# Substitutions in a nanobody against a heavy-metal-associated domain protein

The starting design was a 119-residue nanobody modelled against a heavy-metal-associated domain-containing protein from Bacteroidota, with all three CDRs and part of the framework resting on the target. Nothing was tested at the bench: the structures and all effects on binding are computed predictions.

Target sequence: MVKVFKTDVAYTEKAKHIVHHLLQKYPYLCINFDLEDEDKIMRIEGTFFKAADIIHCLKEQGHCCVDLPIDLE

Starting nanobody: EVQLVESGGGLVKPGGSLRLSCAASGFTLSDNFNFWFRQAPGKEREFVSAIFRSGRTYYADSVKGRFTISRDNAKNSLYLQMNSLRAEDTAVYYCVTLMLEGGEGTDYWGQGTLVTVSS

Numbering is sequential along each chain and follows no antibody scheme. The binder's Phe35, Phe47, Ala50 and Tyr58 covered the target's C-terminal stretch from Pro69 to Leu72, with binder Asp61 near the like-charged Glu73 beyond it. In CDR2, Arg53, Ser54 and Arg56 met an acidic patch made of target Asp34, Asp37, Glu38 and Asp39, while Phe52 sat on a hydrophobic cluster. Phe33 of CDR1 and Leu100 of CDR3 both leaned on target Lys6.

Each mutant was built on the running best, initially this design, and compared with it. Substitutions always refer to the binder.

## Y58V + L100K

Tyr58 in CDR2 lay against target Ile70 and Leu72, and Leu100 against target Lys6 and Val66. Replacing both was predicted to be severely damaging, and no reliable pose emerged. Valine may have been too short to cover the hydrophobic pair, and lysine may have been repelled by target Lys6, but the two effects could not be separated.

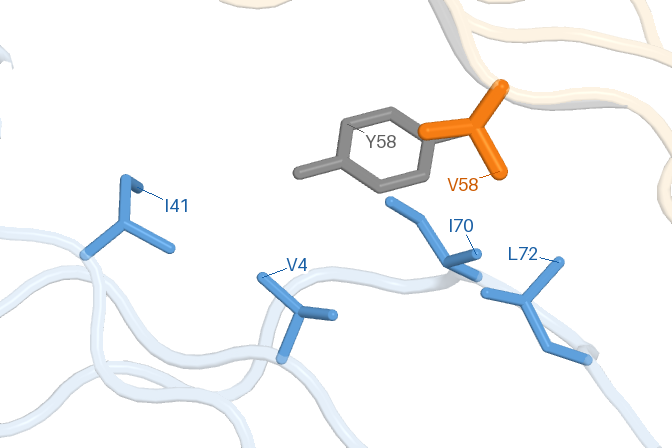
Y58V laid onto the earlier design's pose, with the old side chain gray, the new one orange, and target Val4, Ile41, Ile70 and Leu72 blue. Dashes in these pictures mark polar contacts in a single prediction; only those that persist from model to model count as bonds in the text.

## R53D + Y59D

In CDR2, Arg53 formed salt bridges with target Glu38 and Asp39 despite lying near target Lys6, while Tyr59 only grazed target Leu72. This mutant was expected to reduce affinity sharply. It could not be placed on the target with confidence. An aspartate facing two carboxylates is a plausible cause, although Y59D may have contributed.

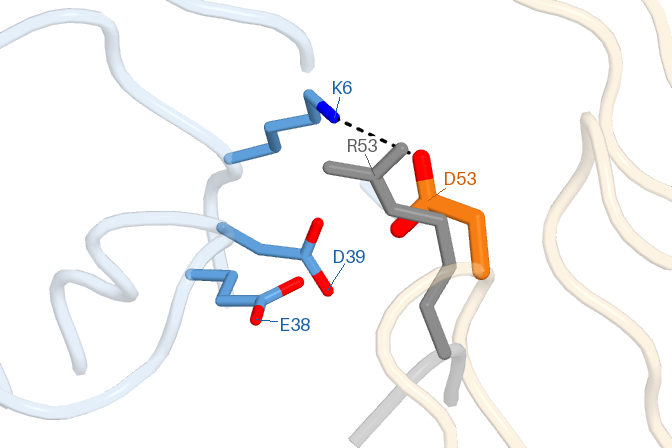
R53D with target Lys6, Glu38 and Asp39.

## L100V

Leu100 in CDR3 contacted target Lys6 and Val66, both on strands. Shortening it to valine was expected to enhance affinity greatly, and the mutant became the running best. Val100 kept the same two partners, so the contacts alone did not explain the gain. A compact, beta-branched side chain may simply have fitted this surface with less strain.

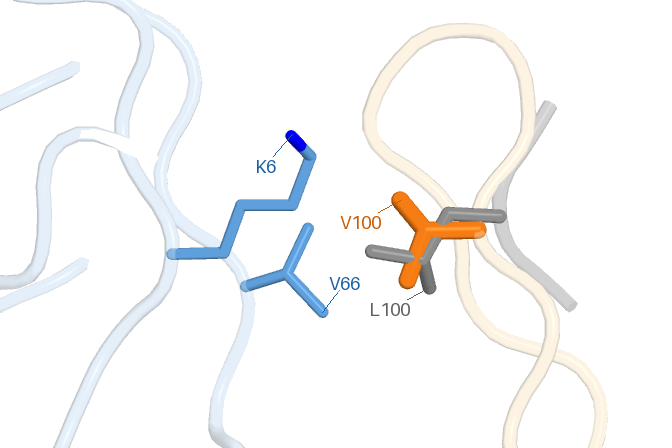
L100V beside target Lys6 and Val66.

## F33E

Phe33 in CDR1 rested against target Lys6, Asp39 and Leu68. Glutamate here was predicted to be highly damaging and left no dependable pose. Any attraction to target Lys6 was probably outweighed by losing the ring and bringing a negative charge close to target Asp39.

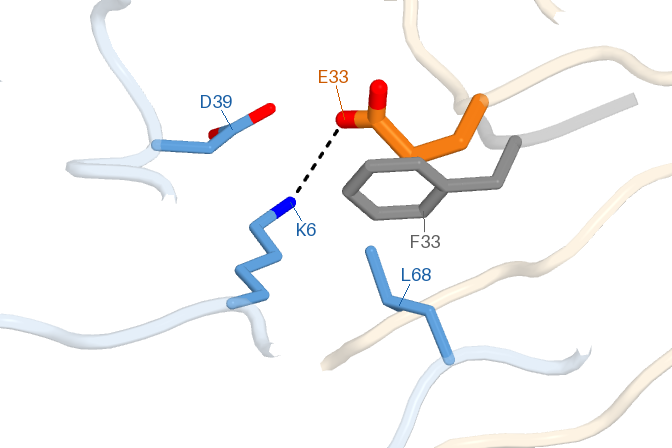
F33E with target Lys6, Asp39 and Leu68.

## G103V

Gly103 in CDR3 made only glancing contact with target Cys64 and Val66. The valine mutant was expected to reduce affinity. Its new side chain did settle against target Cys64, but the branched bulk may have forced the loop into a less favorable shape.

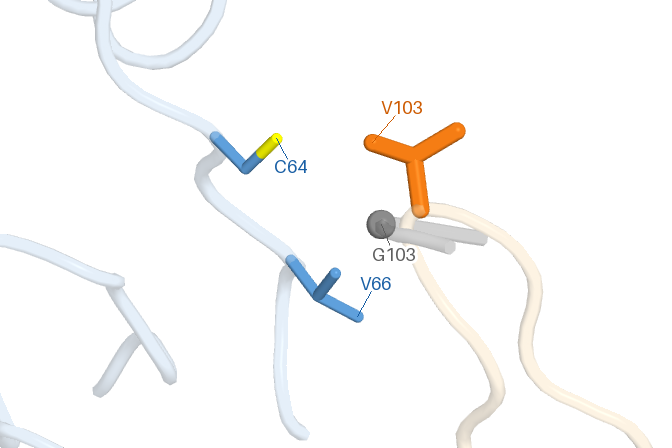
G103V near target Cys64 and Val66.

## S54P

Ser54 in CDR2 was hydrogen-bonded to target Asp37. Proline was predicted to do substantial damage. The bond gave way to a faint touch, and binder Phe52 lost its contact with target Val4. Proline has neither a hydroxyl nor a backbone NH to donate, and its rigid ring probably disturbed the neighboring residues too.

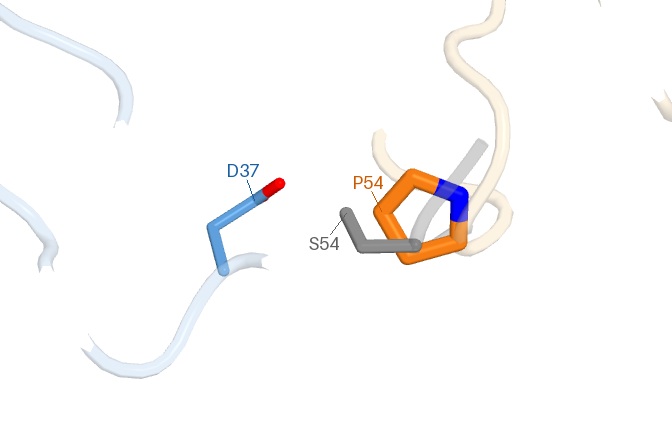
S54P next to target Asp37.

## F33R

Arginine replaced the Phe33 ring that lay on target Lys6, Asp39 and Leu68. A large reduction in affinity was expected. Arg33 retained target Asp39 and Leu68 and formed a salt bridge with the former, but lost Lys6. Elsewhere, binder Ser54 gained packing against target Asp37, and binder Arg53 no longer sat close to target Lys6. These apparent benefits seemingly could not make up for the aromatic ring.

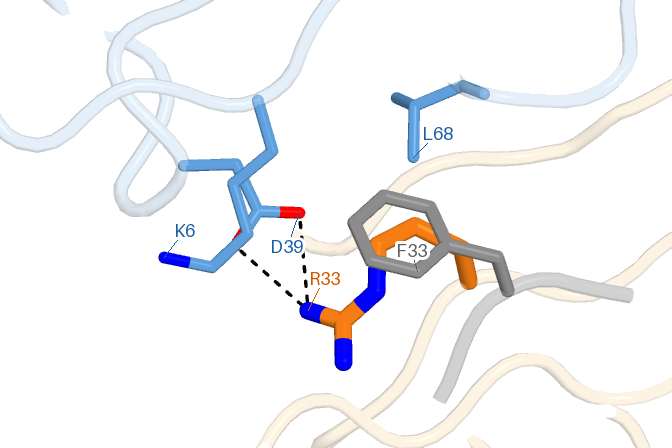
F33R among target Lys6, Asp39 and Leu68.

## F35L

Phe35 in CDR1 lay against target Pro69. Exchanging it for leucine was predicted to be damaging. Leu35 still reached the same proline, so the difference probably lay in the quality of the contact: a flat aromatic face pairs especially well with a proline ring.

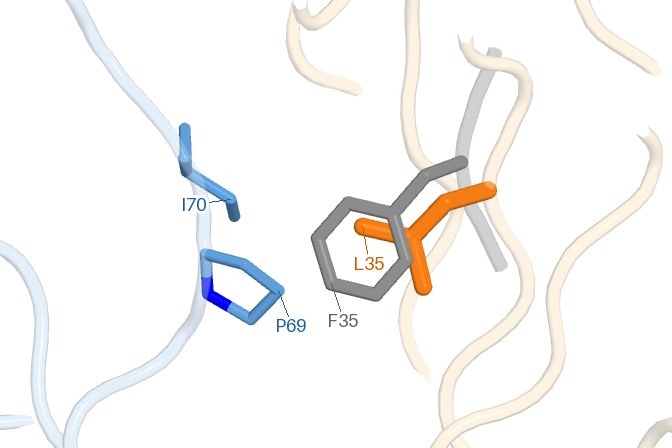
F35L with target Pro69 and Ile70.

## F52M + Y58R

In the running best, Phe52 touched target Val4, Ile41, Leu68 and Ile70, and Tyr58 shared Val4 and Ile70. Together, these CDR2 substitutions were expected to reduce affinity severely. No trustworthy pose was obtained. Removing two rings and placing a charge on a hydrophobic patch could account for this, though neither substitution was tested alone.

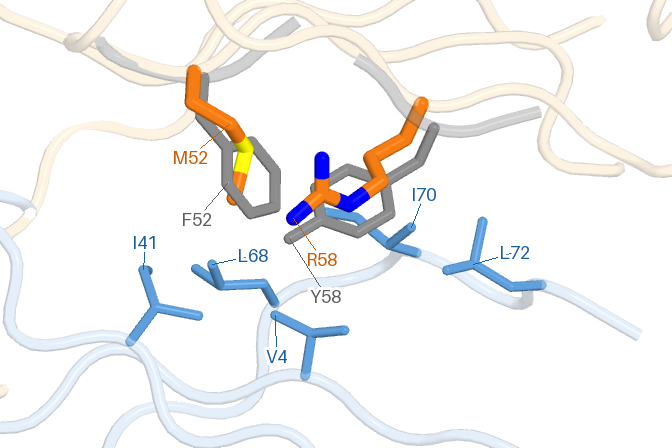
F52M + Y58R with target Val4, Ile41, Leu68, Ile70 and Leu72.

## R53S

Arg53 lay along target Glu38 and Asp39 and formed salt bridges to both. Serine was predicted to be strongly damaging. It hydrogen-bonded to the same two residues, which suggests that a neutral donor was a poor replacement for a positive charge on this acidic loop.

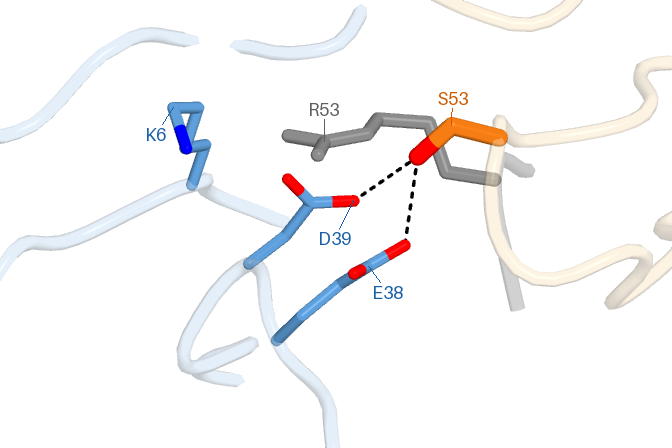
R53S beside target Lys6, Glu38 and Asp39.

## F52V

Phe52 spanned target Val4, Ile41, Leu68 and Ile70. Valine was predicted to be tolerated, with essentially no change, and was not carried forward. Val52 only brushed target Leu68 and Ile70, while binder Asp61 picked up contact with target Glu73. The ring apparently contributed less than its many neighbors implied.

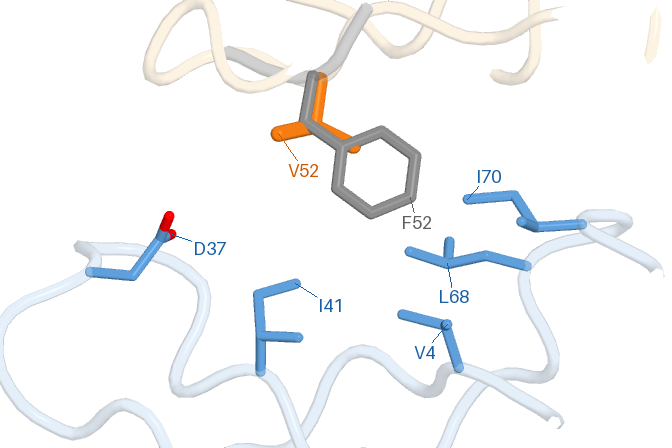
F52V with target Val4, Asp37, Ile41, Leu68 and Ile70.

## F33L

Leucine took the place of Phe33 at its junction with target Lys6, Asp39 and Leu68. Affinity was expected to fall steeply, and the mutant had no well-defined pose. Since leucine is also nonpolar, hydrophobicity alone appeared insufficient here.

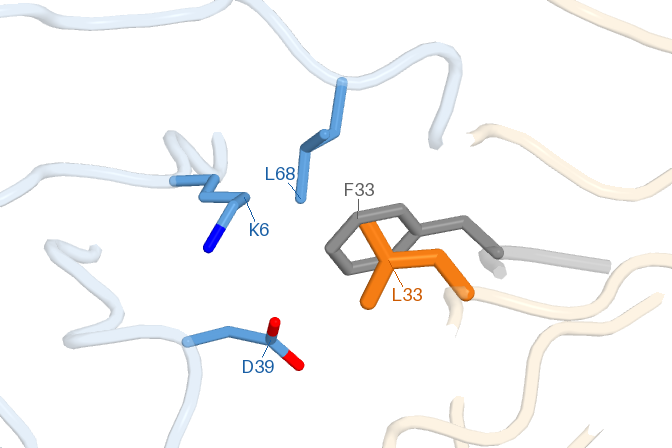
F33L near target Lys6, Asp39 and Leu68.

## F33I

The same Phe33, in contact with target Lys6, Asp39 and Leu68, was changed to isoleucine. This too was predicted to be very damaging, again without a reliable placement. With acidic, basic and aliphatic replacements all faring badly, the site most likely depended on the ring's breadth and flatness.

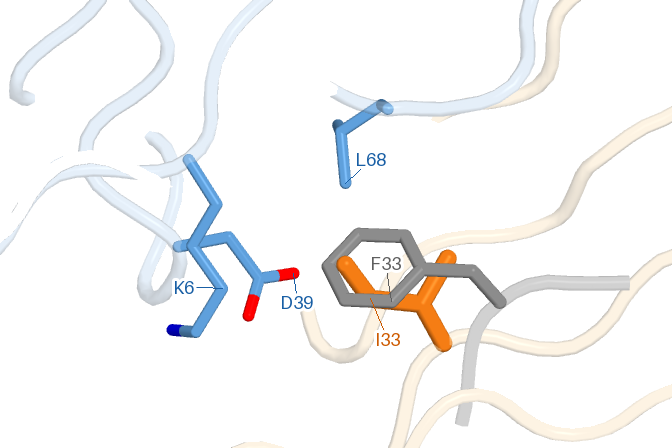
F33I with target Lys6, Asp39 and Leu68.

## R53A

Arg53, the salt-bridge partner of target Glu38 and Asp39, was cut back to alanine. The substitution was expected to reduce affinity. Ala53 scarcely reached either acid, and binder Asp61 gained contact with target Glu73. Lost charge pairing was again the likely cost, though the contacts did not explain why alanine fared less badly than serine.

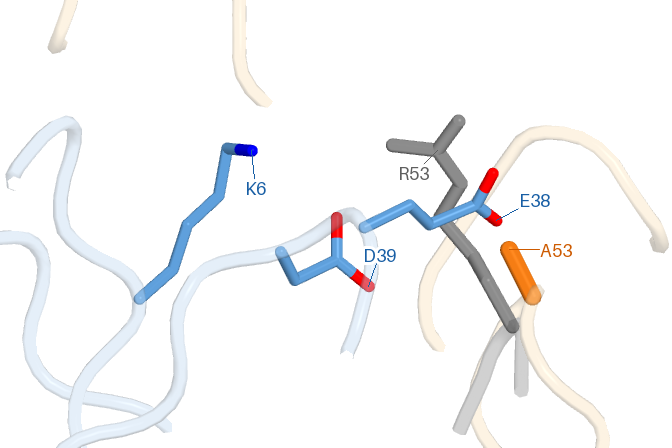
R53A beside target Lys6, Glu38 and Asp39.

## G103L

Leucine was introduced at Gly103, which had skimmed target Cys64 and Val66. The predicted damage was large. Like valine, Leu103 pressed against target Cys64, and the heavier penalty for the bigger side chain suggested that room was limited.

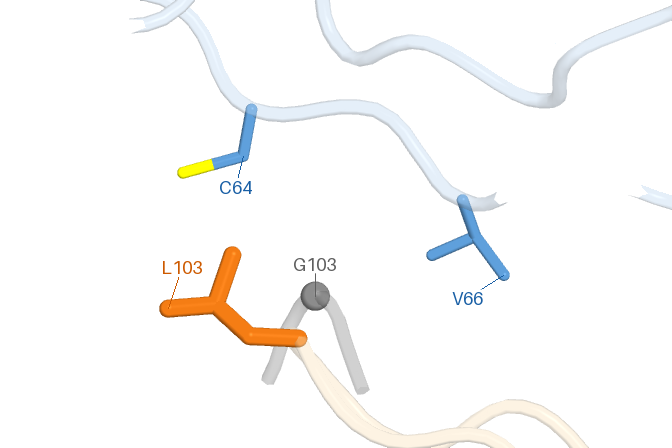
G103L near target Cys64 and Val66.

## G103S

Gly103, lightly touching target Cys64 and Val66, was changed to serine. This was predicted to be advantageous, and it joined L100V in the running best. Ser103 made slight contact with target Cys64, Cys65 and Val66, with no evident hydrogen bond to them. A small polar residue may have steadied the loop without the crowding of valine or leucine.

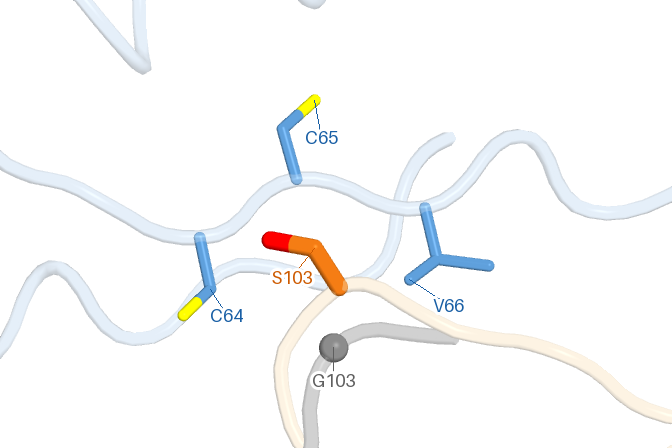
G103S with target Cys64, Cys65 and Val66.

## F52L + D107E

Phe52 covered target Val4, Ile41, Leu68 and Ile70, whereas Asp107 in CDR3 had no lasting contact with the target. The pair of substitutions was expected to enhance affinity, and both were kept. Leu52 packed only against target Ile41, Glu107 just reached target Pro69, and binder Tyr58 gained contact with target Val4. The smaller leucine may have let its neighbors settle better, but the gain could not be assigned to either substitution alone.

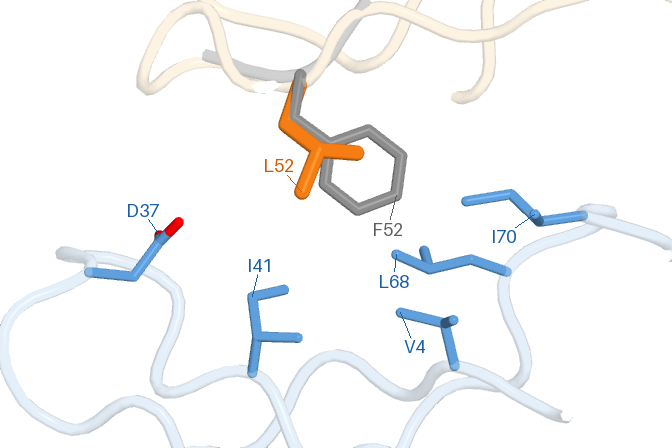
F52L with target Val4, Asp37, Ile41, Leu68 and Ile70.

## F52L + L100V + G103S + D107E

The overall best design carried these four substitutions and was expected to have greatly enhanced affinity relative to the start.

Final nanobody: EVQLVESGGGLVKPGGSLRLSCAASGFTLSDNFNFWFRQAPGKEREFVSAILRSGRTYYADSVKGRFTISRDNAKNSLYLQMNSLRAEDTAVYYCVTLMVEGSEGTEYWGQGTLVTVSS

Its interface was predicted with confidence and preserved most of the original layout. In this model, binder Phe37 also lay on target Pro69, binder Phe35 extended to target Ile70, and binder Ser103 rested against target Cys64.

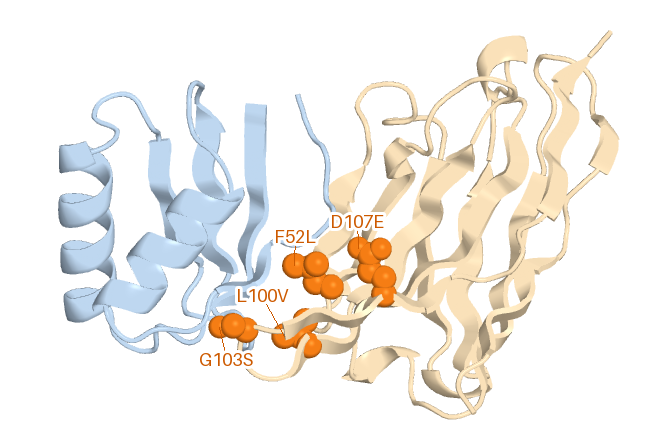
The whole final complex, with the target pale blue, the binder pale orange, and the side chains that differ from the start as orange spheres.

## What this target wants from a binder

The predictions favored phenylalanine at binder position 33, against target Lys6, Asp39 and Leu68, and again at position 35, over target Pro69. The target's acidic patch was best served by positive charge and hydrogen bonding from CDR2: Arg53 for Glu38 and Asp39, and Ser54 for Asp37. Binder Arg56 paired with target Asp34, and binder Phe47, Ala50 and Tyr58 surrounded target Ile70, although none of those four was varied alone.

Smaller side chains were favored elsewhere on the binder, with valine at 100 and serine at 103. Position 52 did not need a ring, since valine was tolerated and leucine was favored in combination with Glu107.

The models argued against replacing Phe33, removing the charge of Arg53, putting proline at 54 or adding hydrophobic bulk at 103. Lysine at 100 and valine or arginine at 58 also deserve caution, though they appeared only in double mutants. Throughout, the shape and charge of a side chain were better guides to predicted affinity than how many target residues it touched.